# Designing a minibinder for a DUF3575 protein

How does a small helical protein cover a surface where oily side chains lie among polar and charged ones? Burying hydrocarbon is favorable, but each polar group taken out of water needs a new partner. That is the problem posed by our target, a DUF3575 domain-containing protein from Bacteroidota.

Here is the target: MKKLILSLAFVAFAFTMSAQSNVIKTNPLGLAFGNFNATYERVLGTSSSLLIRGQYMYKLLGVDVSLAGAGLGYRYYFTHAKKPVPGGFYINPQVAFSFGKVNDDTEGNYSASTVGFGAELGYQWVWESGFVLDLGIGPMYTIANGGDSESNIDGIMPSATLAIGYAF

And here is our 86-residue starting binder: DEEKARRIMRRIKERYLEAAEKGSFSFEFWFSMRRDLLELIDYAYADADPSEVRRKKLEILYYLSSPDPLAKYVFFRYLRRFLREV

Predicted complex (target, then binder):
Amino acid sequence: MKKLILSLAFVAFAFTMSAQSNVIKTNPLGLAFGNFNATYERVLGTSSSLLIRGQYMYKLLGVDVSLAGAGLGYRYYFTHAKKPVPGGFYINPQVAFSFGKVNDDTEGNYSASTVGFGAELGYQWVWESGFVLDLGIGPMYTIANGGDSESNIDGIMPSATLAIGYAF
Amino acid sequence: DEEKARRIMRRIKERYLEAAEKGSFSFEFWFSMRRDLLELIDYAYADADPSEVRRKKLEILYYLSSPDPLAKYVFFRYLRRFLREV
């Protein structure tokens, strides 16, 4: 019994020893334009992190929508020898999925689904206060299906990250 | 002016139709589309308050660069409809 309690305490202590090993972020432009979104980043070691993104879009260019999305990313910080992760210059391979419905007064209601994969290069600032600014850009290959052949689209598209948040 | 705006819209329509026939889109398409749409906003909102113009430009840039593929896809469906009517 003592060994189990000590093991749990050591694991909990190990998870809490890394200052600013967790980041919660949001894209404020998304919030302004009808996309509620959040990203969680967890440092995985001395050089890398895992990112999980969730989003819900309720308005798109004045049209009511109900679009849910999720994404996974992996970051490698090129600057890890000089700056503690999750700060610095990174590459961020990622995958994203979205699906939902669009309610359009003119085109009627329809469903759509997408998958995308790509990678971004970027820079994340992490202040001592915990404030985070994250900027990135890169390609994303997107496959989208809308239920008819004219709506099926695939191709390389630009993607960008603009996020603010808190590291803890 | 109006004639320049029409030339921009025709150029956008031609690129969109070419890419749609191929079933794929390139970086050249996206960067050209971004440039043309931002210029078109200047003509379409020539009489509007500068802050409204800036907000509309940011909204377009957000959708064109969003990492969410579904937002881009829905934006494309609206663009396709708009261009058919032009």

Every structure and outcome you'll meet is computed, not measured. Each candidate changes the baseline, the best binder so far.

1. We begin with phenylalanine 29 to lysine, phenylalanine 75 to arginine and phenylalanine 76 to valine. This sequence is predicted to bind more loosely. In the baseline, Phe75 rests on target Leu61 and Phe76 on target Ile153, while Phe29 has no lasting partner. Losing hydrophobic cover may hurt, but the candidate cannot be placed reliably, so we can't tell.

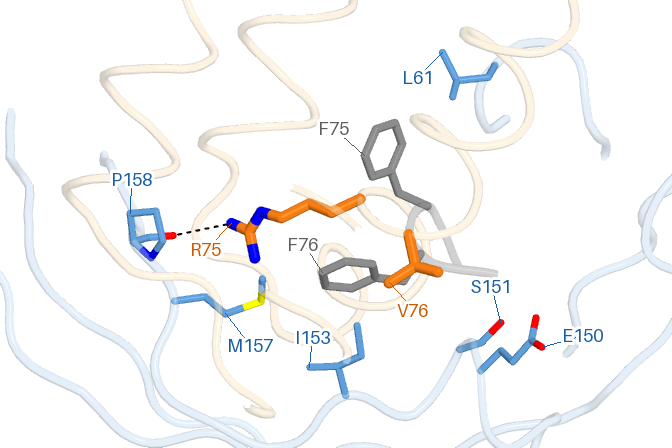
Phenylalanine 75 to arginine and phenylalanine 76 to valine near target Leu61 and Ile153, with old side chains gray, new ones orange and target residues blue. Each close-up shows one of several predicted models, with close polar atoms joined by dashes; the discussion ignores those that don't recur across predictions.

2. With serine 26 to asparagine and phenylalanine 27 to methionine, predicted engagement intensifies. Loop position 26 only grazes target Ile156 either way. In helix 2, Met27 gives up target Pro139 but keeps Ile156, Met157 and Pro158, and the binder's Phe31 now reaches that last proline. A flexible side chain may fit better here, though neither change is isolated. We keep both.

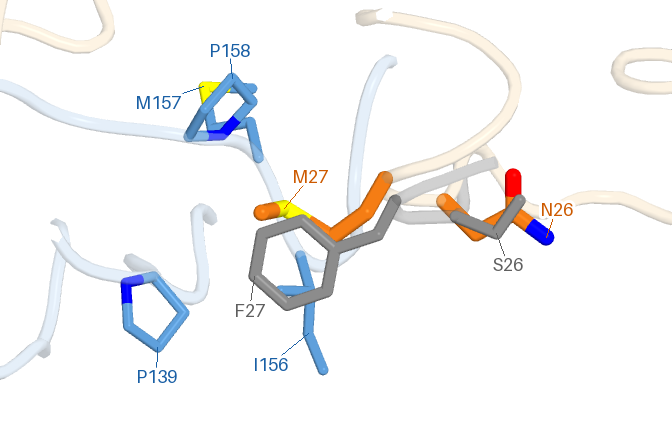
Serine 26 to asparagine and phenylalanine 27 to methionine, near target Ile156, Met157 and Pro158.

3. If leucine 70 to glutamate is tested, it should come out behind the baseline. Early in helix 4, Leu70 covers target Leu67, Ser98, Phe99 and Ala112 through Thr114. Glutamate abandons much of that patch and hydrogen-bonds to target Gln55 and Ser98, apparently too little compensation in this setting.

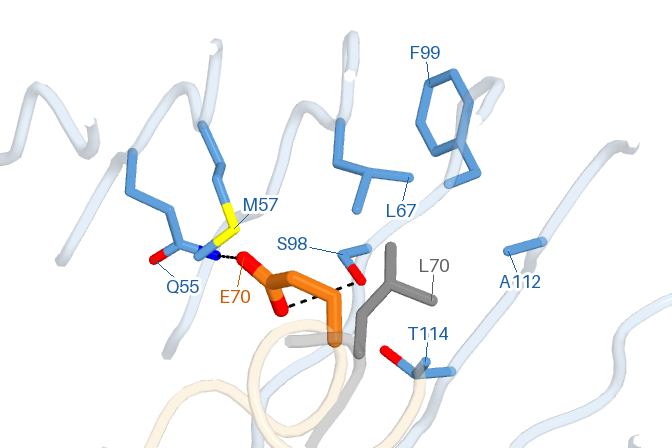
Leucine 70 to glutamate, near target Gln55, Leu67 and Ser98.

4. The sequence containing arginine 55 to valine, tyrosine 63 to tryptophan and proline 69 to histidine is expected to bind more loosely. Val55 still meets target Phe33, and His69 trades target Thr114 for Met157. Trp63 keeps its packing but loses tyrosine's hydrogen bonds to the target backbone at Phe33 and Leu61, one plausible cause.

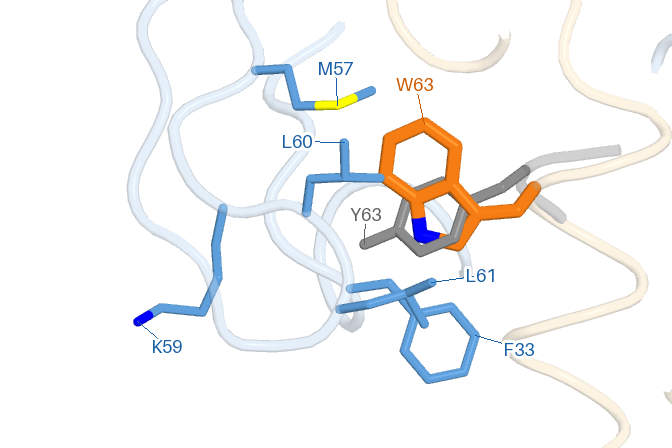
Tyrosine 63 to tryptophan, near target Phe33, Leu60 and Leu61.

5. With leucine 58 to glutamine and alanine 71 to aspartate, modelled engagement wanes sharply. Both changes make a nonpolar contact polar: Leu58 lies against target Phe33, and Ala71 against target Met57. No trustworthy complex emerges, and we can't divide the blame.

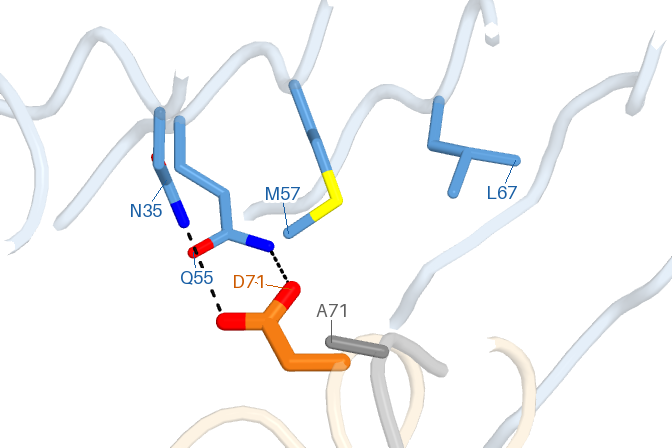
Alanine 71 to aspartate, near target Asn35 and Met57.

6. Phenylalanine 76 to tryptophan should come out about level with the baseline. Either ring lies on target Ile153, so the larger one seems to add little. Phe76 stays.

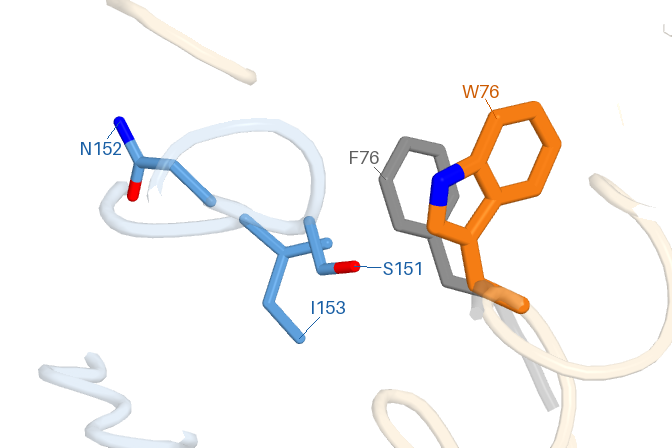
Phenylalanine 76 to tryptophan, near target Ile153.

7. Now take glutamate 59 to methionine, tyrosine 73 to leucine and arginine 77 to methionine. This sequence is predicted to bind far more loosely. Met59 keeps the same neighbors. In helix 4, however, Leu73 loses target Ala112, Gly146, Ser151 and Ile153, and uncharged Met77 cannot keep the salt bridge to target Asp148. Both losses probably contribute.

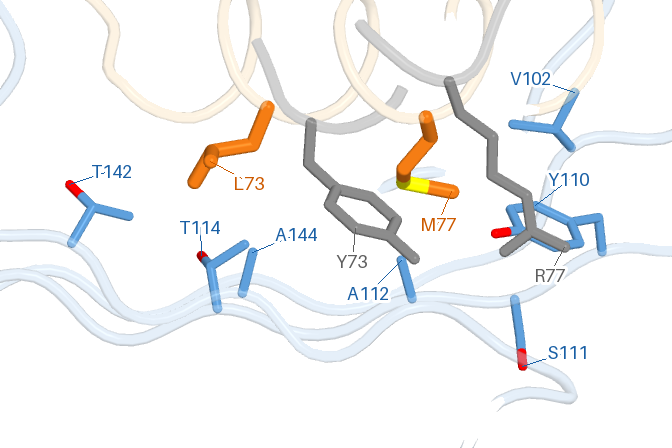
Tyrosine 73 to leucine and arginine 77 to methionine, near target Tyr110, Ala112 and Ala144.

8. With tyrosine 16 to phenylalanine, isoleucine 60 to phenylalanine and phenylalanine 75 to proline, computed engagement falls steeply. The baseline's Tyr16 just brushes target Glu150, while Ile60 and Phe75 both contact target Leu61. The new arrangement is uncertain, but proline lacks a backbone amide hydrogen and may disrupt helix 4.

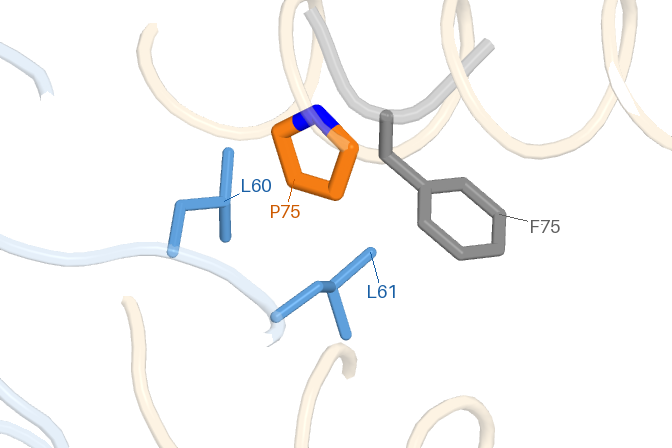
Phenylalanine 75 to proline, near target Leu60 and Leu61.

9. If arginine 55 to lysine and tyrosine 62 to phenylalanine are tested together, they should roughly match the baseline. Lys55 still touches target Phe33. Phe62 loses the hydrogen bond to target Asn35 but packs more widely, reaching target Asn27 and Met57, which may even things out. We keep neither.

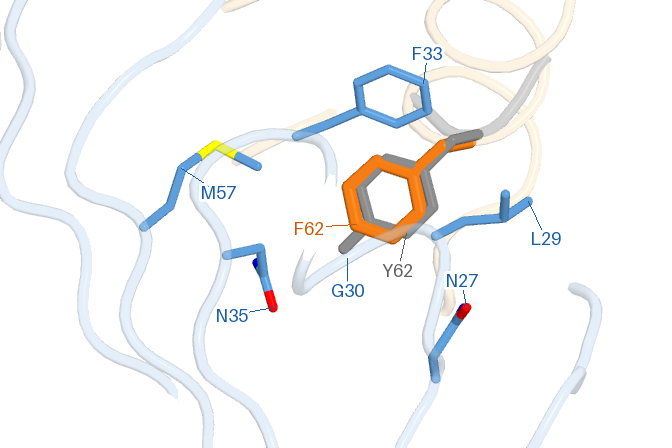
Tyrosine 62 to phenylalanine, near target Leu29, Phe33 and Asn35.

10. The sequence containing tyrosine 78 to arginine is expected to bind much more loosely. Arginine retains contact with target Val63 and even adds a salt bridge to Asp104. But the binder's Arg77 and Arg80 both lose theirs to target Asp148. Another positive charge on this arginine-rich helix may unsettle the existing pairs.

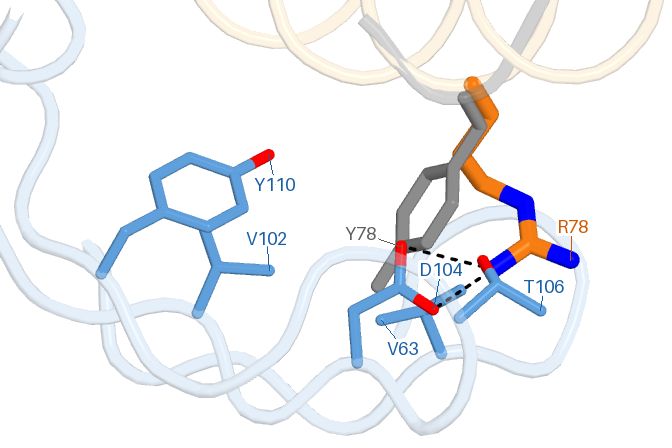
Tyrosine 78 to arginine, near target Val63 and Asp104.

11. With tyrosine 73 to leucine alone, predicted engagement wanes. Leucine holds target Ala144 and Ile153 but misses Ala112, Gly146 and Ser151, suggesting that the ring's reach matters. The setback is smaller than in candidate 7, so the other changes there probably add to the damage.

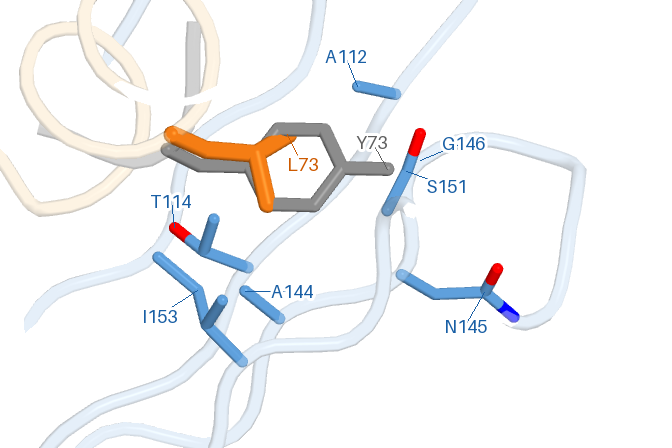
Tyrosine 73 to leucine, near target Ala144, Ser151 and Ile153.

12. Glutamate 59 to lysine should finish behind the baseline. Both side chains extend from helix 3 onto target Phe33 and Leu61, although the binder's Tyr63 slips off target Met57. The contacts don't really explain this result.

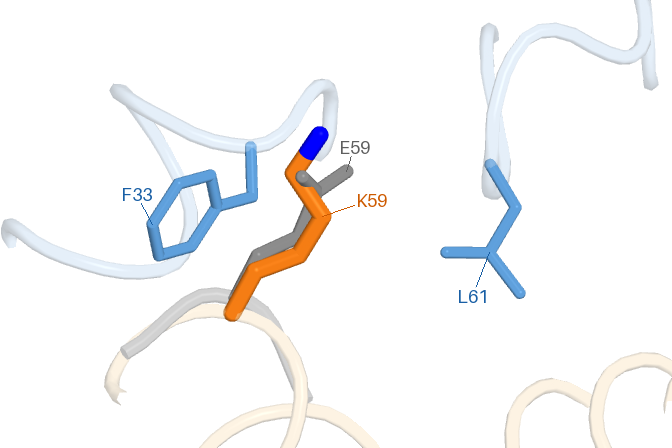
Glutamate 59 to lysine, near target Phe33 and Leu61.

13. The sequence containing asparagine 26 to histidine, serine 65 to asparagine and arginine 80 to asparagine is predicted to bind less tightly. Position 26 remains peripheral, and position 65 keeps its backbone hydrogen bond to target Ala160. The likeliest cost is at position 80, where short, neutral asparagine forfeits salt bridges to target Asp148 and Glu150.

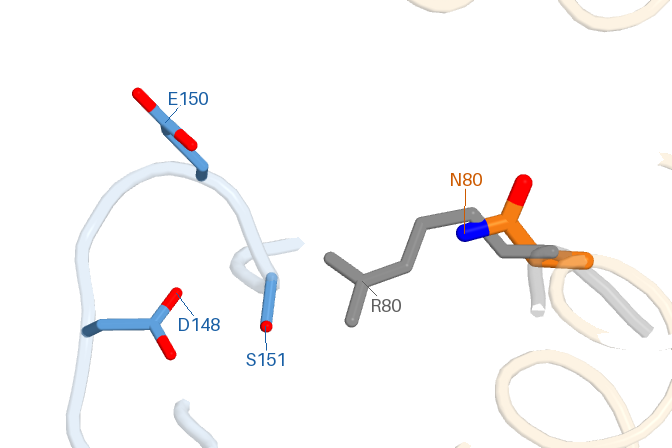
Arginine 80 to asparagine, near target Asp148 and Glu150.

14. Now take serine 24 to arginine, leucine 70 to glutamate and alanine 71 to aspartate. Modelled engagement intensifies. Ser24 skims target Asp154, whereas Arg24 finds no consistent partner. Glu70 hydrogen-bonds to target Gln55, and Asp71 leaves target Met57 to hydrogen-bond with Asn35. The binder's Asp68 also bonds to that asparagine and gains a salt bridge to target Arg53. Remember that Glu70 loses alone, and Asp71 loses alongside Gln58. Together they may complete a polar network worth more than the lost packing, though we can't exclude a role for Arg24. All three enter the baseline.

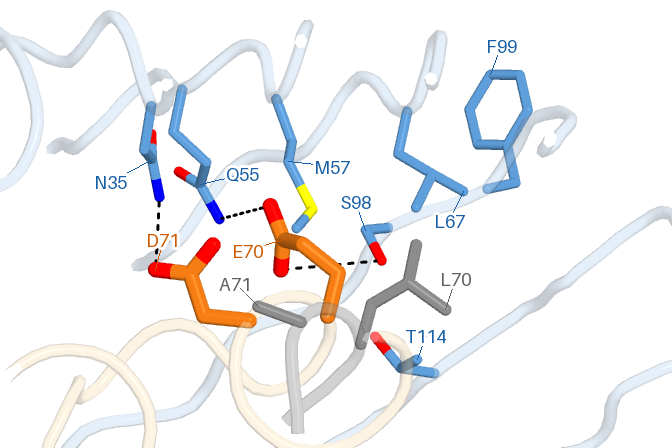
Leucine 70 to glutamate and alanine 71 to aspartate, near target Asn35, Gln55 and Met57.

15. If glutamate 70 to threonine and tyrosine 73 to tryptophan are tested, they should come out far behind the baseline. Thr70 hydrogen-bonds to target Ser98 and Thr114 instead of Gln55, and the binder's Asp68 loses its bonds to target Asn35 and Arg53. Trp73 packs broadly but drops the hydrogen bond to target Gly146. The weakened network may be responsible, or the bulkier ring, or both.

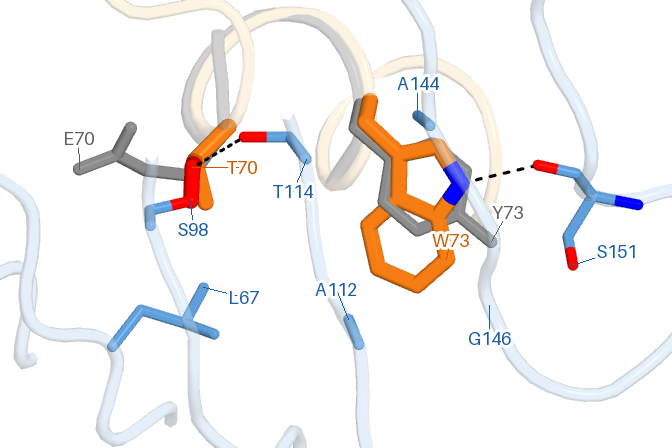
Glutamate 70 to threonine and tyrosine 73 to tryptophan, near target Ser98, Thr114 and Gly146.

16. The sequence containing phenylalanine 25 to glutamine is predicted to bind more tightly. In this loop, phenylalanine hardly reaches target residues 154 to 156. Glutamine rests on target Ile153 and hydrogen-bonds to the backbone of Asn152 and Asp154. Its amide can both donate and accept, which probably suits exposed backbone. Elsewhere, target Ser151 trades hydrogen bonds with helix 4 for one with the binder's Tyr16. We keep the change.

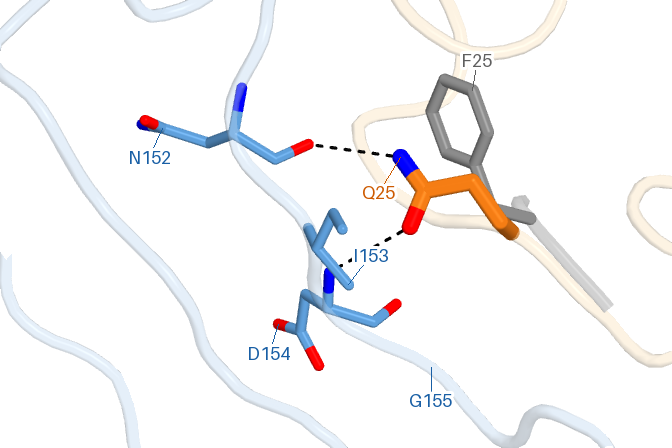
Phenylalanine 25 to glutamine, near target Asn152, Ile153 and Asp154.

That gives us our best design, carrying Arg24, Gln25, Asn26, Met27, Glu70 and Asp71. It is predicted to do far better than the start, with a confidently modelled interface.

Here is its sequence: DEEKARRIMRRIKERYLEAAEKGRQNMEFWFSMRRDLLELIDYAYADADPSEVRRKKLEILYYLSSPDPEDKYVFFRYLRRFLREV

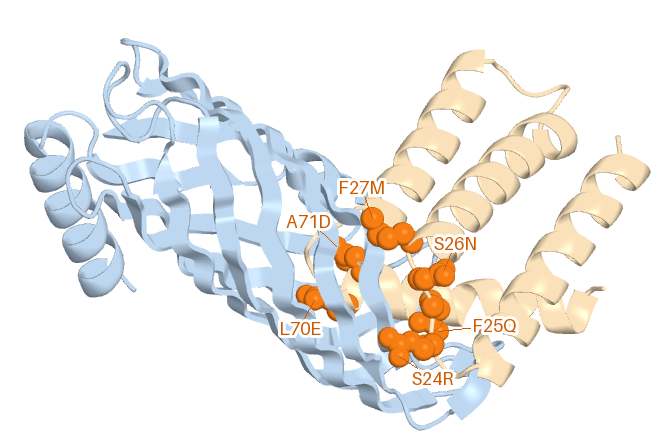
The whole final complex, with the target pale blue, the binder pale orange and changed side chains as orange spheres.

So what does this target want? The predictions favor designs that cover its hydrophobic patches: binder Met27 on target residues 156 to 158, and binder Leu58, Tyr63 and Phe75 around target Phe33, Leu60 and Leu61. Binder positions 62 and 76 tolerate the alternative aromatic rings tried, while 73 and 78 do best with tyrosine.

For the polar regions, they favor binder Gln25 against the target backbone, the acidic group of Asp68, Glu70 and Asp71 facing target Asn35, Arg53 and Gln55, and binder Arg77 and Arg80 beside target Asp148. They argue against shrinking position 73, putting positive charge at 59 or 78, introducing Glu70 alone and, less certainly, placing proline in the middle of helix 4. Above all, judge a polar change together with its neighbors, because their bonds can shift too.